Engineer: The target is competence protein ComF from Clostridium: MPPYKNYAEDQVEHVLKSVLKDYPNICTCQKCLDDMSALALNSIKPKYVVSEEGKIYTTALNEIDKQEEISITAQVIRAVEKVSANPKHHEYR

The starting antibody Fv, with each chain numbered sequentially, is: VH: QVQLVQSGAEVKKPGSSVKVSCKASGGTERILNLSWVRQAPGQGLEWMGGINVPSGTANYAQKFQGRVTITADESTSTAYMELSSLRSEDTAVYYCARTTIILPLLDFWGQGTLVTVSS VL: DIVMTQSPDSLAVSLGERATINCKSSQSLFDSKFQVHAVAWYQQKPGQPPKLLIYWASILESGVPDRFSGSGSGTDFTLTISSLQAEDVAVYYCQQNYELPWTFGQGTKVEIK

In silico complex, binder last:
Amino acid sequence: MPPYKNYAEDQVEHVLKSVLKDYPNICTCQKCLDDMSALALNSIKPKYVVSEEGKIYTTALNEIDKQEEISITAQVIRAVEKVSANPKHHEYR
Amino acid sequence: QVQLVQSGAEVKKPGSSVKVSCKASGGTERILNLSWVRQAPGQGLEWMGGINVPSGTANYAQKFQGRVTITADESTSTAYMELSSLRSEDTAVYYCARTTIILPLLDFWGQGTLVTVSS
Amino acid sequence: DIVMTQSPDSLAVSLGERATINCKSSQSLFDSKFQVHAVAWYQQKPGQPPKLLIYWASILESGVPDRFSGSGSGTDFTLTISSLQAEDVAVYYCQQNYELPWTFGQGTKVEIK
Repeated sequence: MPPYKNYAEDQVEHVLKSVLKDYPNICTCQKCLDDMSALALNSIKPKYVVSEEGKIYTTALNEIDKQEEISITAQVIRAVEKVSANPKHHEYR
Repeated sequence: QVQLVQSGAEVKKPGSSVKVSCKASGGTERILNLSWVRQAPGQGLEWMGGINVPSGTANYAQKFQGRVTITADESTSTAYMELSSLRSEDTAVYYCARTTIILPLLDFWGQGTLVTVSS
Repeated sequence: DIVMTQSPDSLAVSLGERATINCKSSQSLFDSKFQVHAVAWYQQKPGQPPKLLIYWASILESGVPDRFSGSGSGTDFTLTISSLQAEDVAVYYCQQNYELPWTFGQGTKVEIK
């Protein structure tokens, strides 16, 4: 395992699950989920942390980062909107 | 890069109807939800109603219920707004706008269609 | 219907100075599921359709200059242009997207002093 990880990936995964829970008509196949995640991550500042212990400390500061959480949620929702308007399940375009 | 292109300006007599079209073109994105908003000369913005294009389900502001009909043809990527029993106060620019699915926003708009109602 | 009231109705600001527009709703616009306020701001230049600037009170739409910002909570919201440019001359509208029918403020005309 690499000694570092981009914590933004965990944040996007968490938010994506929460958002899609209430919208069952949105496609959640693995291709669509990967496209949504990639699109959201490309709009979010990376947050690299070192080891599992470092990740724990970063998570403890989430109250200070309320505006960041809103911004991440916005980017995830916009990614869901864009992928749903043109899904690429079969890699057509 | 998707654009919403509306039909041209119209001049109508009181008591008649008008049907404005709004076509999505120039991209690969489908328009899943659309709204109609009007603006009388020198006035603000007024939401009239919207449609979920795949289902054909429309909703309307109470003020326009009974006079407005919103439809869509997914095969041509075109939505329509028809307003009946026109009066002079219906003179306005009519806009279509894409409506997002989650916490709906009017995130891009057509160029507008001027409808003038005069005797 | 939720009433959106803007102030002032018009505003004259020197180039490079701060412009501030206020918007008040007749009820709270807080969405508890997403923990955001359901308020958007639009810019409309003469002869053009409105353009989305800011949504959820504080999120800048893609392609909008960062001199635009939004803030507020509950019933009171603010659009700020930190350094007014000539191309910012327009009418600005707030809008609630909390419940149907969606409603707009009456608009604020921004001009160069």

Analyst: All structures and effects on binding here come from computed models of the complex, not from measurements.

Engineer: What happens with R to K at heavy position 30 and I to P at heavy position 101?

Analyst: The pair is expected to hurt badly. Heavy R30 and I101 originally make backbone hydrogen bonds to target A85 and E81, respectively, and I101 rests against target Y23 and E81. The candidate cannot be placed reliably on the target. Proline lacks a backbone NH and restricts the loop, a plausible cause, though neither edit is isolated. The start remains the working design.

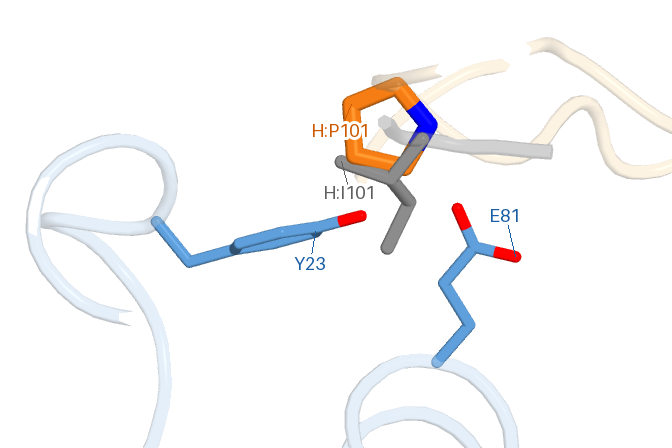
Heavy I to P at position 101 is shown with target Y23 and E81, with the old side chain gray, the new one orange and target residues blue. Here and below, any dashes link polar atoms that lie close in one sampled model; only those that persist from model to model count as bonds in the text.

Engineer: What about E to D at light position 61?

Analyst: That is expected to reduce affinity, so E61 stays. Both acids form a salt bridge with target R78, while elsewhere heavy E29 loses contact with target A85. The shorter aspartate may need a small shift of the antibody to reach its partner.

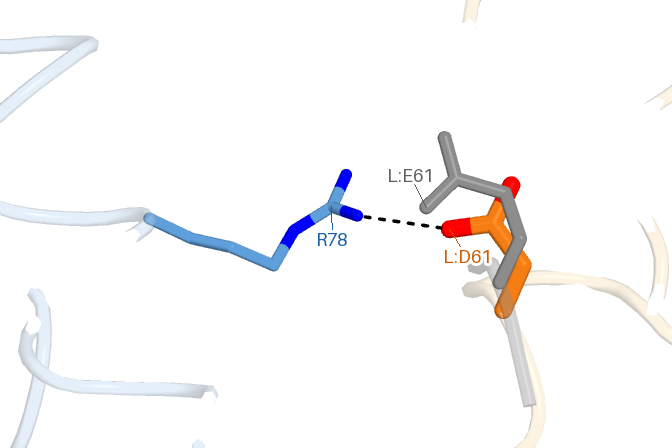
Light E to D at position 61 appears with target R78.

Engineer: And I to S at heavy position 102, with I to R at light position 59?

Analyst: Together they are expected to reduce affinity sharply, and both are dropped. Heavy I102 lies against target Y23 and I77, and light I59 against target I70, S71 and A74. No dependable binding arrangement emerges afterward. A small polar residue and a long charged one probably suit these largely nonpolar patches poorly.

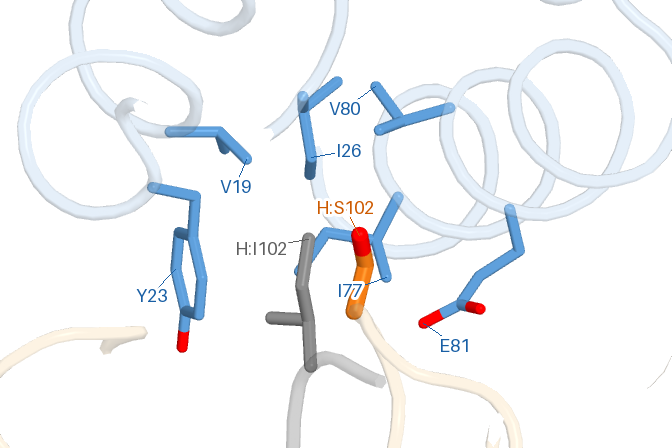
Heavy I to S at position 102 is overlaid on the earlier pose, with target V19, Y23, I26, I77, V80 and E81.

Engineer: How about L to V at heavy position 103 and S to E at light position 32?

Analyst: This candidate is expected to help and becomes the working design. Heavy L103 only grazes target Y23, whereas V103 sits against target I77 and makes a backbone hydrogen bond to target E81. Heavy I102 gains packing with target V80 and E81, and light W56 with target I70, though heavy I101 loses its packing with target E81. Light position 32 has no consistent contact either way. The heavy CDR3 loop seems to settle differently, but either edit could contribute.

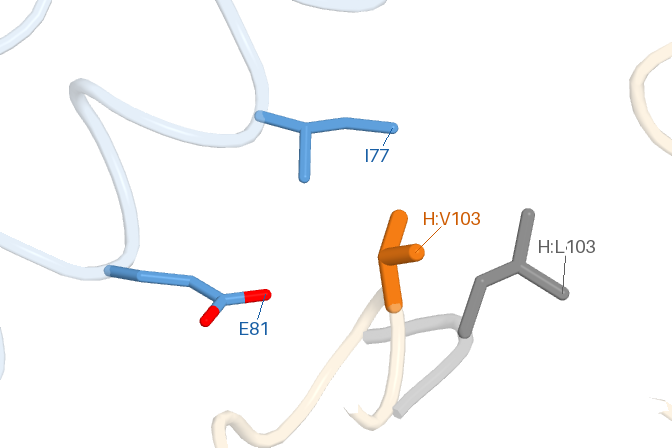
Heavy L to V at position 103 is drawn with target I77 and E81.

Engineer: What does P to K at heavy position 104 do?

Analyst: It is expected to enhance affinity and is carried forward. The proline has no stable contact, and the lysine merely brushes target E81, but heavy I101 now reaches target I26. Removing proline may relax the loop, and a positive charge near that glutamate may be favorable, although no salt bridge appears.

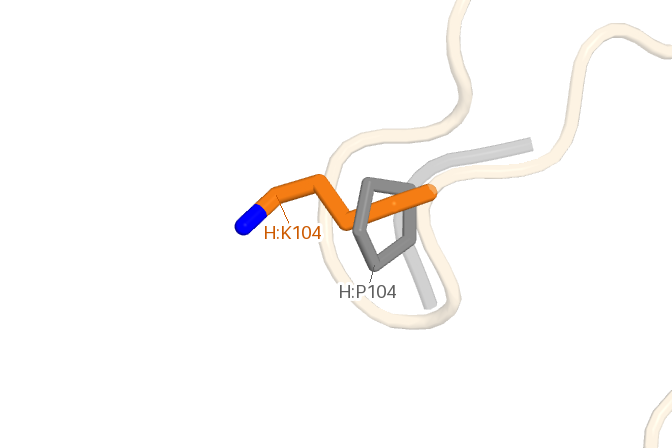
Heavy P to K at position 104 is shown, with no target residue close enough to draw.

Engineer: What about I to N at heavy position 102 and Y to V at light position 55?

Analyst: They are expected to hurt severely, so neither is kept. Heavy I102 nestles among target Y23, I77, V80 and E81, while light Y55, a framework residue, covers target A74 and R78. The candidate's placement is uncertain. Putting a polar amide in the first patch and removing a ring from the second could weaken both.

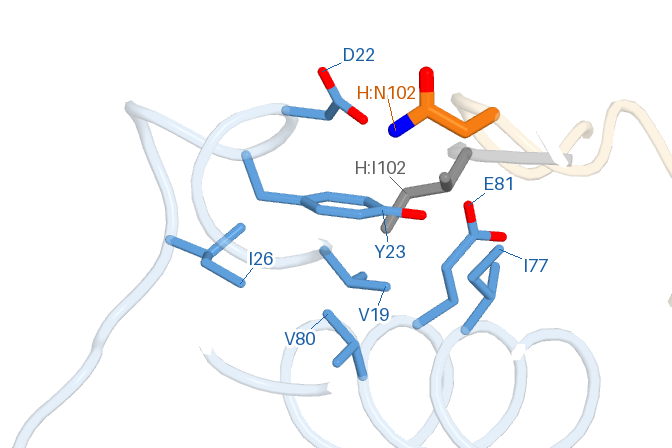
Heavy I to N at position 102 appears among target V19, D22, Y23, I26, I77, V80 and E81.

Engineer: And T to K at heavy position 28, with V to L at heavy position 103?

Analyst: These are expected to help, and both enter the working design. Heavy position 28 trades a hydrogen bond with target N86 for glancing contact with target A85 and N86. The restored heavy L103 keeps valine's contacts and also reaches target R78. Leucine does much more here than at the start, perhaps because its loop has changed, but its share of the gain cannot be separated from the lysine's.

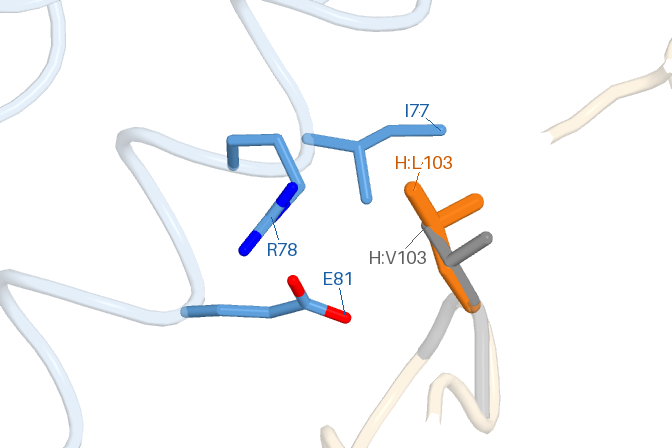
Heavy V to L at position 103 is shown with target I77, R78 and E81.

Engineer: How do I to P at heavy position 102 and K to N at light position 33 fare?

Analyst: They are expected to reduce affinity greatly and are set aside. Heavy P102 still meets target Y23 and I77 but loses target V80 and E81. Hydrogen bonds to E81 vanish from heavy positions 100, 102 and 103, suggesting a distorted loop. Neutral light N33 also gives up the salt bridge with target D22.

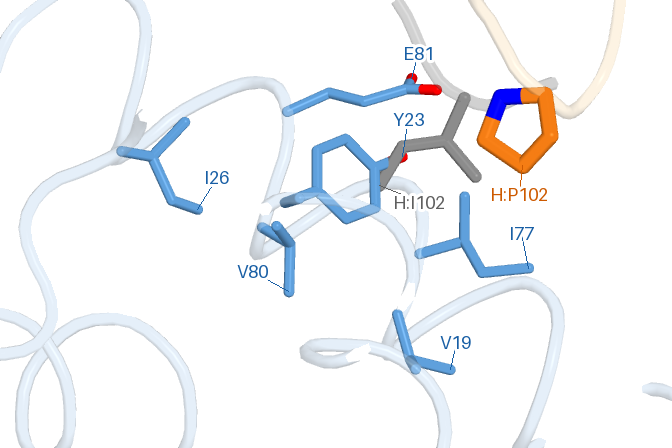
Heavy I to P at position 102 is drawn with target V19, Y23, I26, I77, V80 and E81.

Engineer: What about F to K at light position 34 and Y to N at light position 55?

Analyst: Expect these to hurt considerably; the working design stands. Light position 34 loses its contact with target I77, and light N55 leaves target A74 and only skims target R78. Heavy L103 loses R78 too. The polar replacements probably cannot supply the broad packing surfaces of the rings.

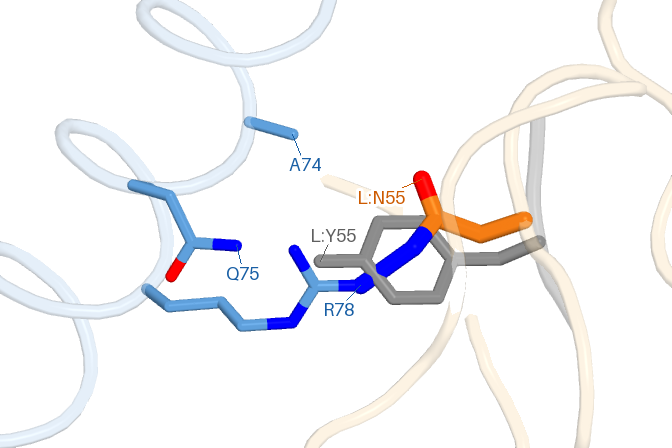
Light Y to N at position 55 appears with target A74, Q75 and R78.

Engineer: And D to L at light position 31?

Analyst: Predicted affinity is about the same, so the edit is not adopted. Neither residue engages the target consistently. Light F34 gains a contact with target T73, without evident benefit.

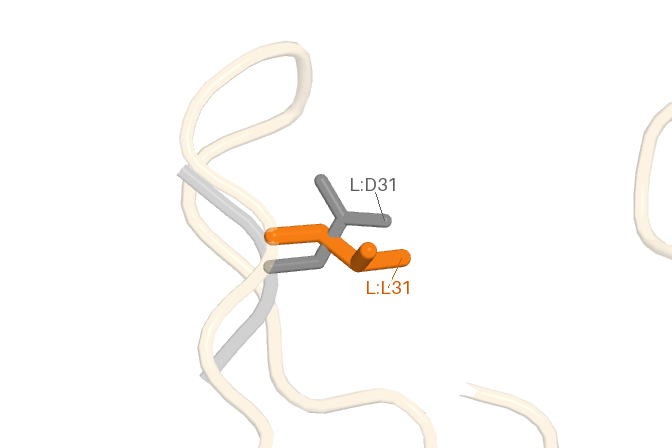
Light D to L at position 31 is shown, with no target residue near enough to include.

Engineer: What does W to F at light position 102 do?

Analyst: It is expected to make little difference, and the tryptophan stays. Neither ring has a lasting target contact, which fits a position outside the interface.

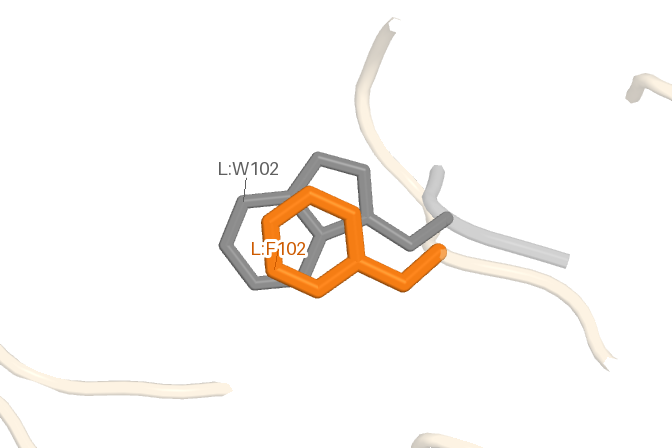
Light W to F at position 102 appears without any target residue in drawing range.

Engineer: How about R to L at heavy position 30 and I to W at heavy position 102?

Analyst: This combination is expected to hurt a great deal and is discarded. Heavy L30 loses the backbone hydrogen bond with target A85. Heavy W102 keeps isoleucine's packing partners, but both it and heavy T100 lose their hydrogen bonds to target E81. New ones, from heavy I101 to target E81 and light Y55 to target Q75, apparently do not compensate. The bulky ring may displace the loop, though either edit could be costly.

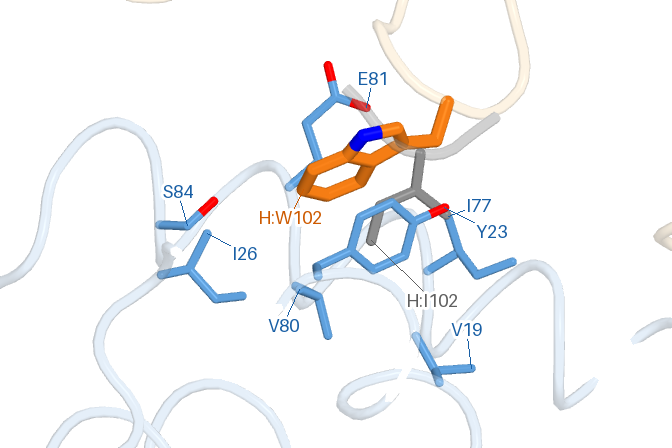
Heavy I to W at position 102 is drawn with target V19, Y23, I26, I77, V80, E81 and S84.

Engineer: And K to R at heavy position 28, with E to D at heavy position 29?

Analyst: No real change in affinity is expected, so neither is retained. Heavy R28 grazes target A85 and N86 as lysine does. Heavy D29 keeps the contact with A85 and adds a salt bridge to target K82. The contacts don't explain why that brings no gain.

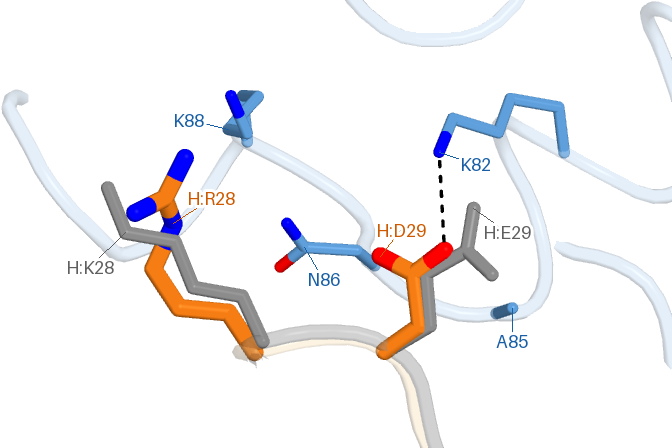
Heavy K to R at position 28 and E to D at position 29 appear with target K82, A85, N86 and K88.

Engineer: What about K to D at light position 33 and V to M at light position 36?

Analyst: The two are expected to reduce affinity and are left out. Light D33 loses the salt bridge with target D22, which an acid may repel. Light M36 makes only marginal contact with target I70, where the compact valine fits closely. Either loss could matter.

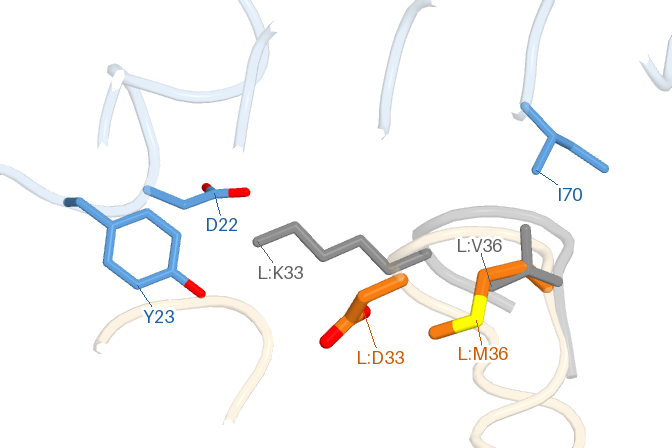
Light K to D at position 33 and V to M at position 36 are shown with target D22, Y23 and I70.

Engineer: How do K to R at heavy position 28 and Y to N at light position 55 fare?

Analyst: They are expected to hurt substantially, leaving the working design unchanged. Heavy R28 still brushes target N86, but light N55 loses target A74 and R78, and heavy L105 also loses R78. Since the same arginine is tolerated in an earlier pair, losing the tyrosine is the likelier cause.

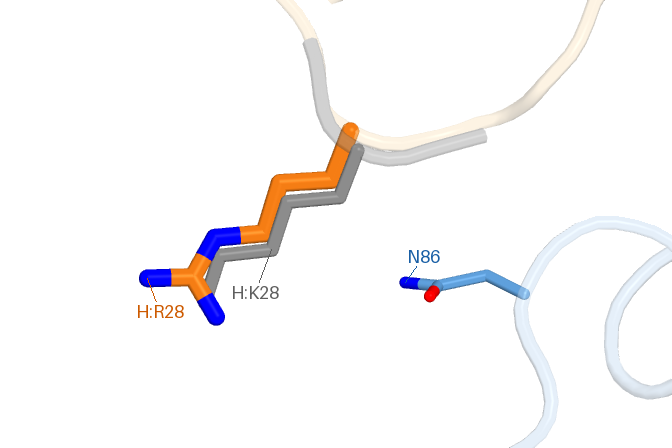
Heavy K to R at position 28 is drawn with target N86.

Engineer: And L to V at heavy position 32?

Analyst: That is expected to be roughly neutral and is not taken up. Leucine only skims target S84 and A85, and the shorter valine has no regular contact, so probably little is lost.

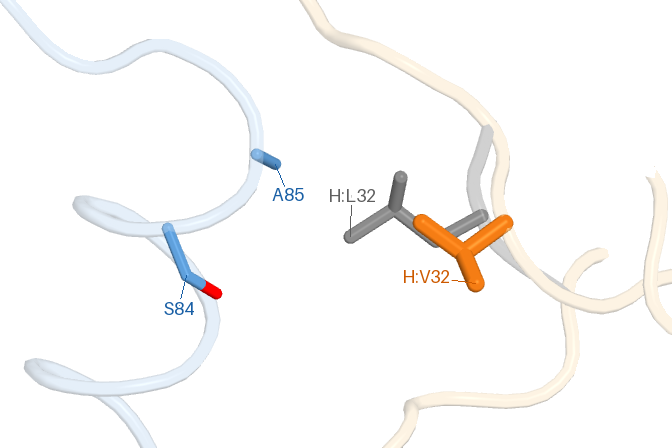
Heavy L to V at position 32 appears with target S84 and A85.

Engineer: What about K to Y at light position 33 and Y to G at light position 55?

Analyst: These edits are expected to reduce affinity steeply, and neither stays. Light K33 pairs with target D22 and light Y55 covers target A74 and R78, but the candidate has no trustworthy docked position. Losing both a charge and an aromatic surface plausibly accounts for that.

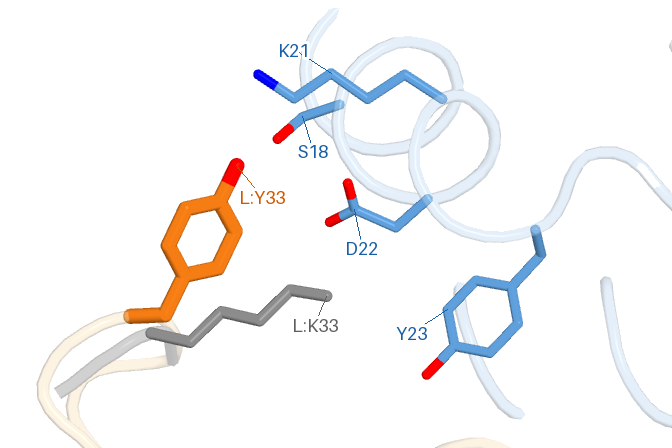
Light K to Y at position 33 is overlaid on the earlier pose, with target S18, K21, D22 and Y23.

Engineer: Which design comes out best overall?

Analyst: The working design with T to K at heavy position 28, P to K at heavy position 104 and S to E at light position 32. Heavy position 103 is back to leucine. Together the edits are expected to enhance affinity greatly over the start, and the interface is predicted with confidence.

Its sequence is: VH: QVQLVQSGAEVKKPGSSVKVSCKASGGKERILNLSWVRQAPGQGLEWMGGINVPSGTANYAQKFQGRVTITADESTSTAYMELSSLRSEDTAVYYCARTTIILKLLDFWGQGTLVTVSS VL: DIVMTQSPDSLAVSLGERATINCKSSQSLFDEKFQVHAVAWYQQKPGQPPKLLIYWASILESGVPDRFSGSGSGTDFTLTISSLQAEDVAVYYCQQNYELPWTFGQGTKVEIK

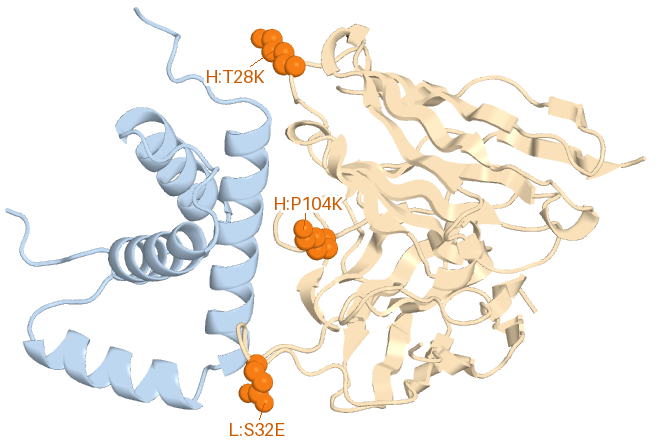
The whole final complex shows the target in pale blue and the binder in pale orange, with side chains that differ from the start as orange spheres.

Engineer: So what does this target want from a binder?

Analyst: The predictions favor a heavy CDR3 that combines nonpolar packing with hydrogen bonds to target E81, made by heavy T100 and the backbones of heavy I102 and L103. Isoleucine suits heavy position 102, against target Y23, I77 and V80, and lysine is preferred to proline at heavy position 104.

Along the target helix from I70 to R78, they favor aromatic light F34, Y55 and W56, flanked by aliphatic light V36 and I59. Charges are complementary: heavy D107 and light E61 meet target R78, and light K33 meets target D22. Hydrogen bonds from light S58 to target Q67 and from the heavy R30 backbone to target A85 hold the edges.

They argue against shortening light E61. On the evidence of paired edits, they also discourage proline at heavy position 101 or 102, polar or oversized residues at heavy position 102, removing the positive charge of light K33, and giving up the ring of light Y55.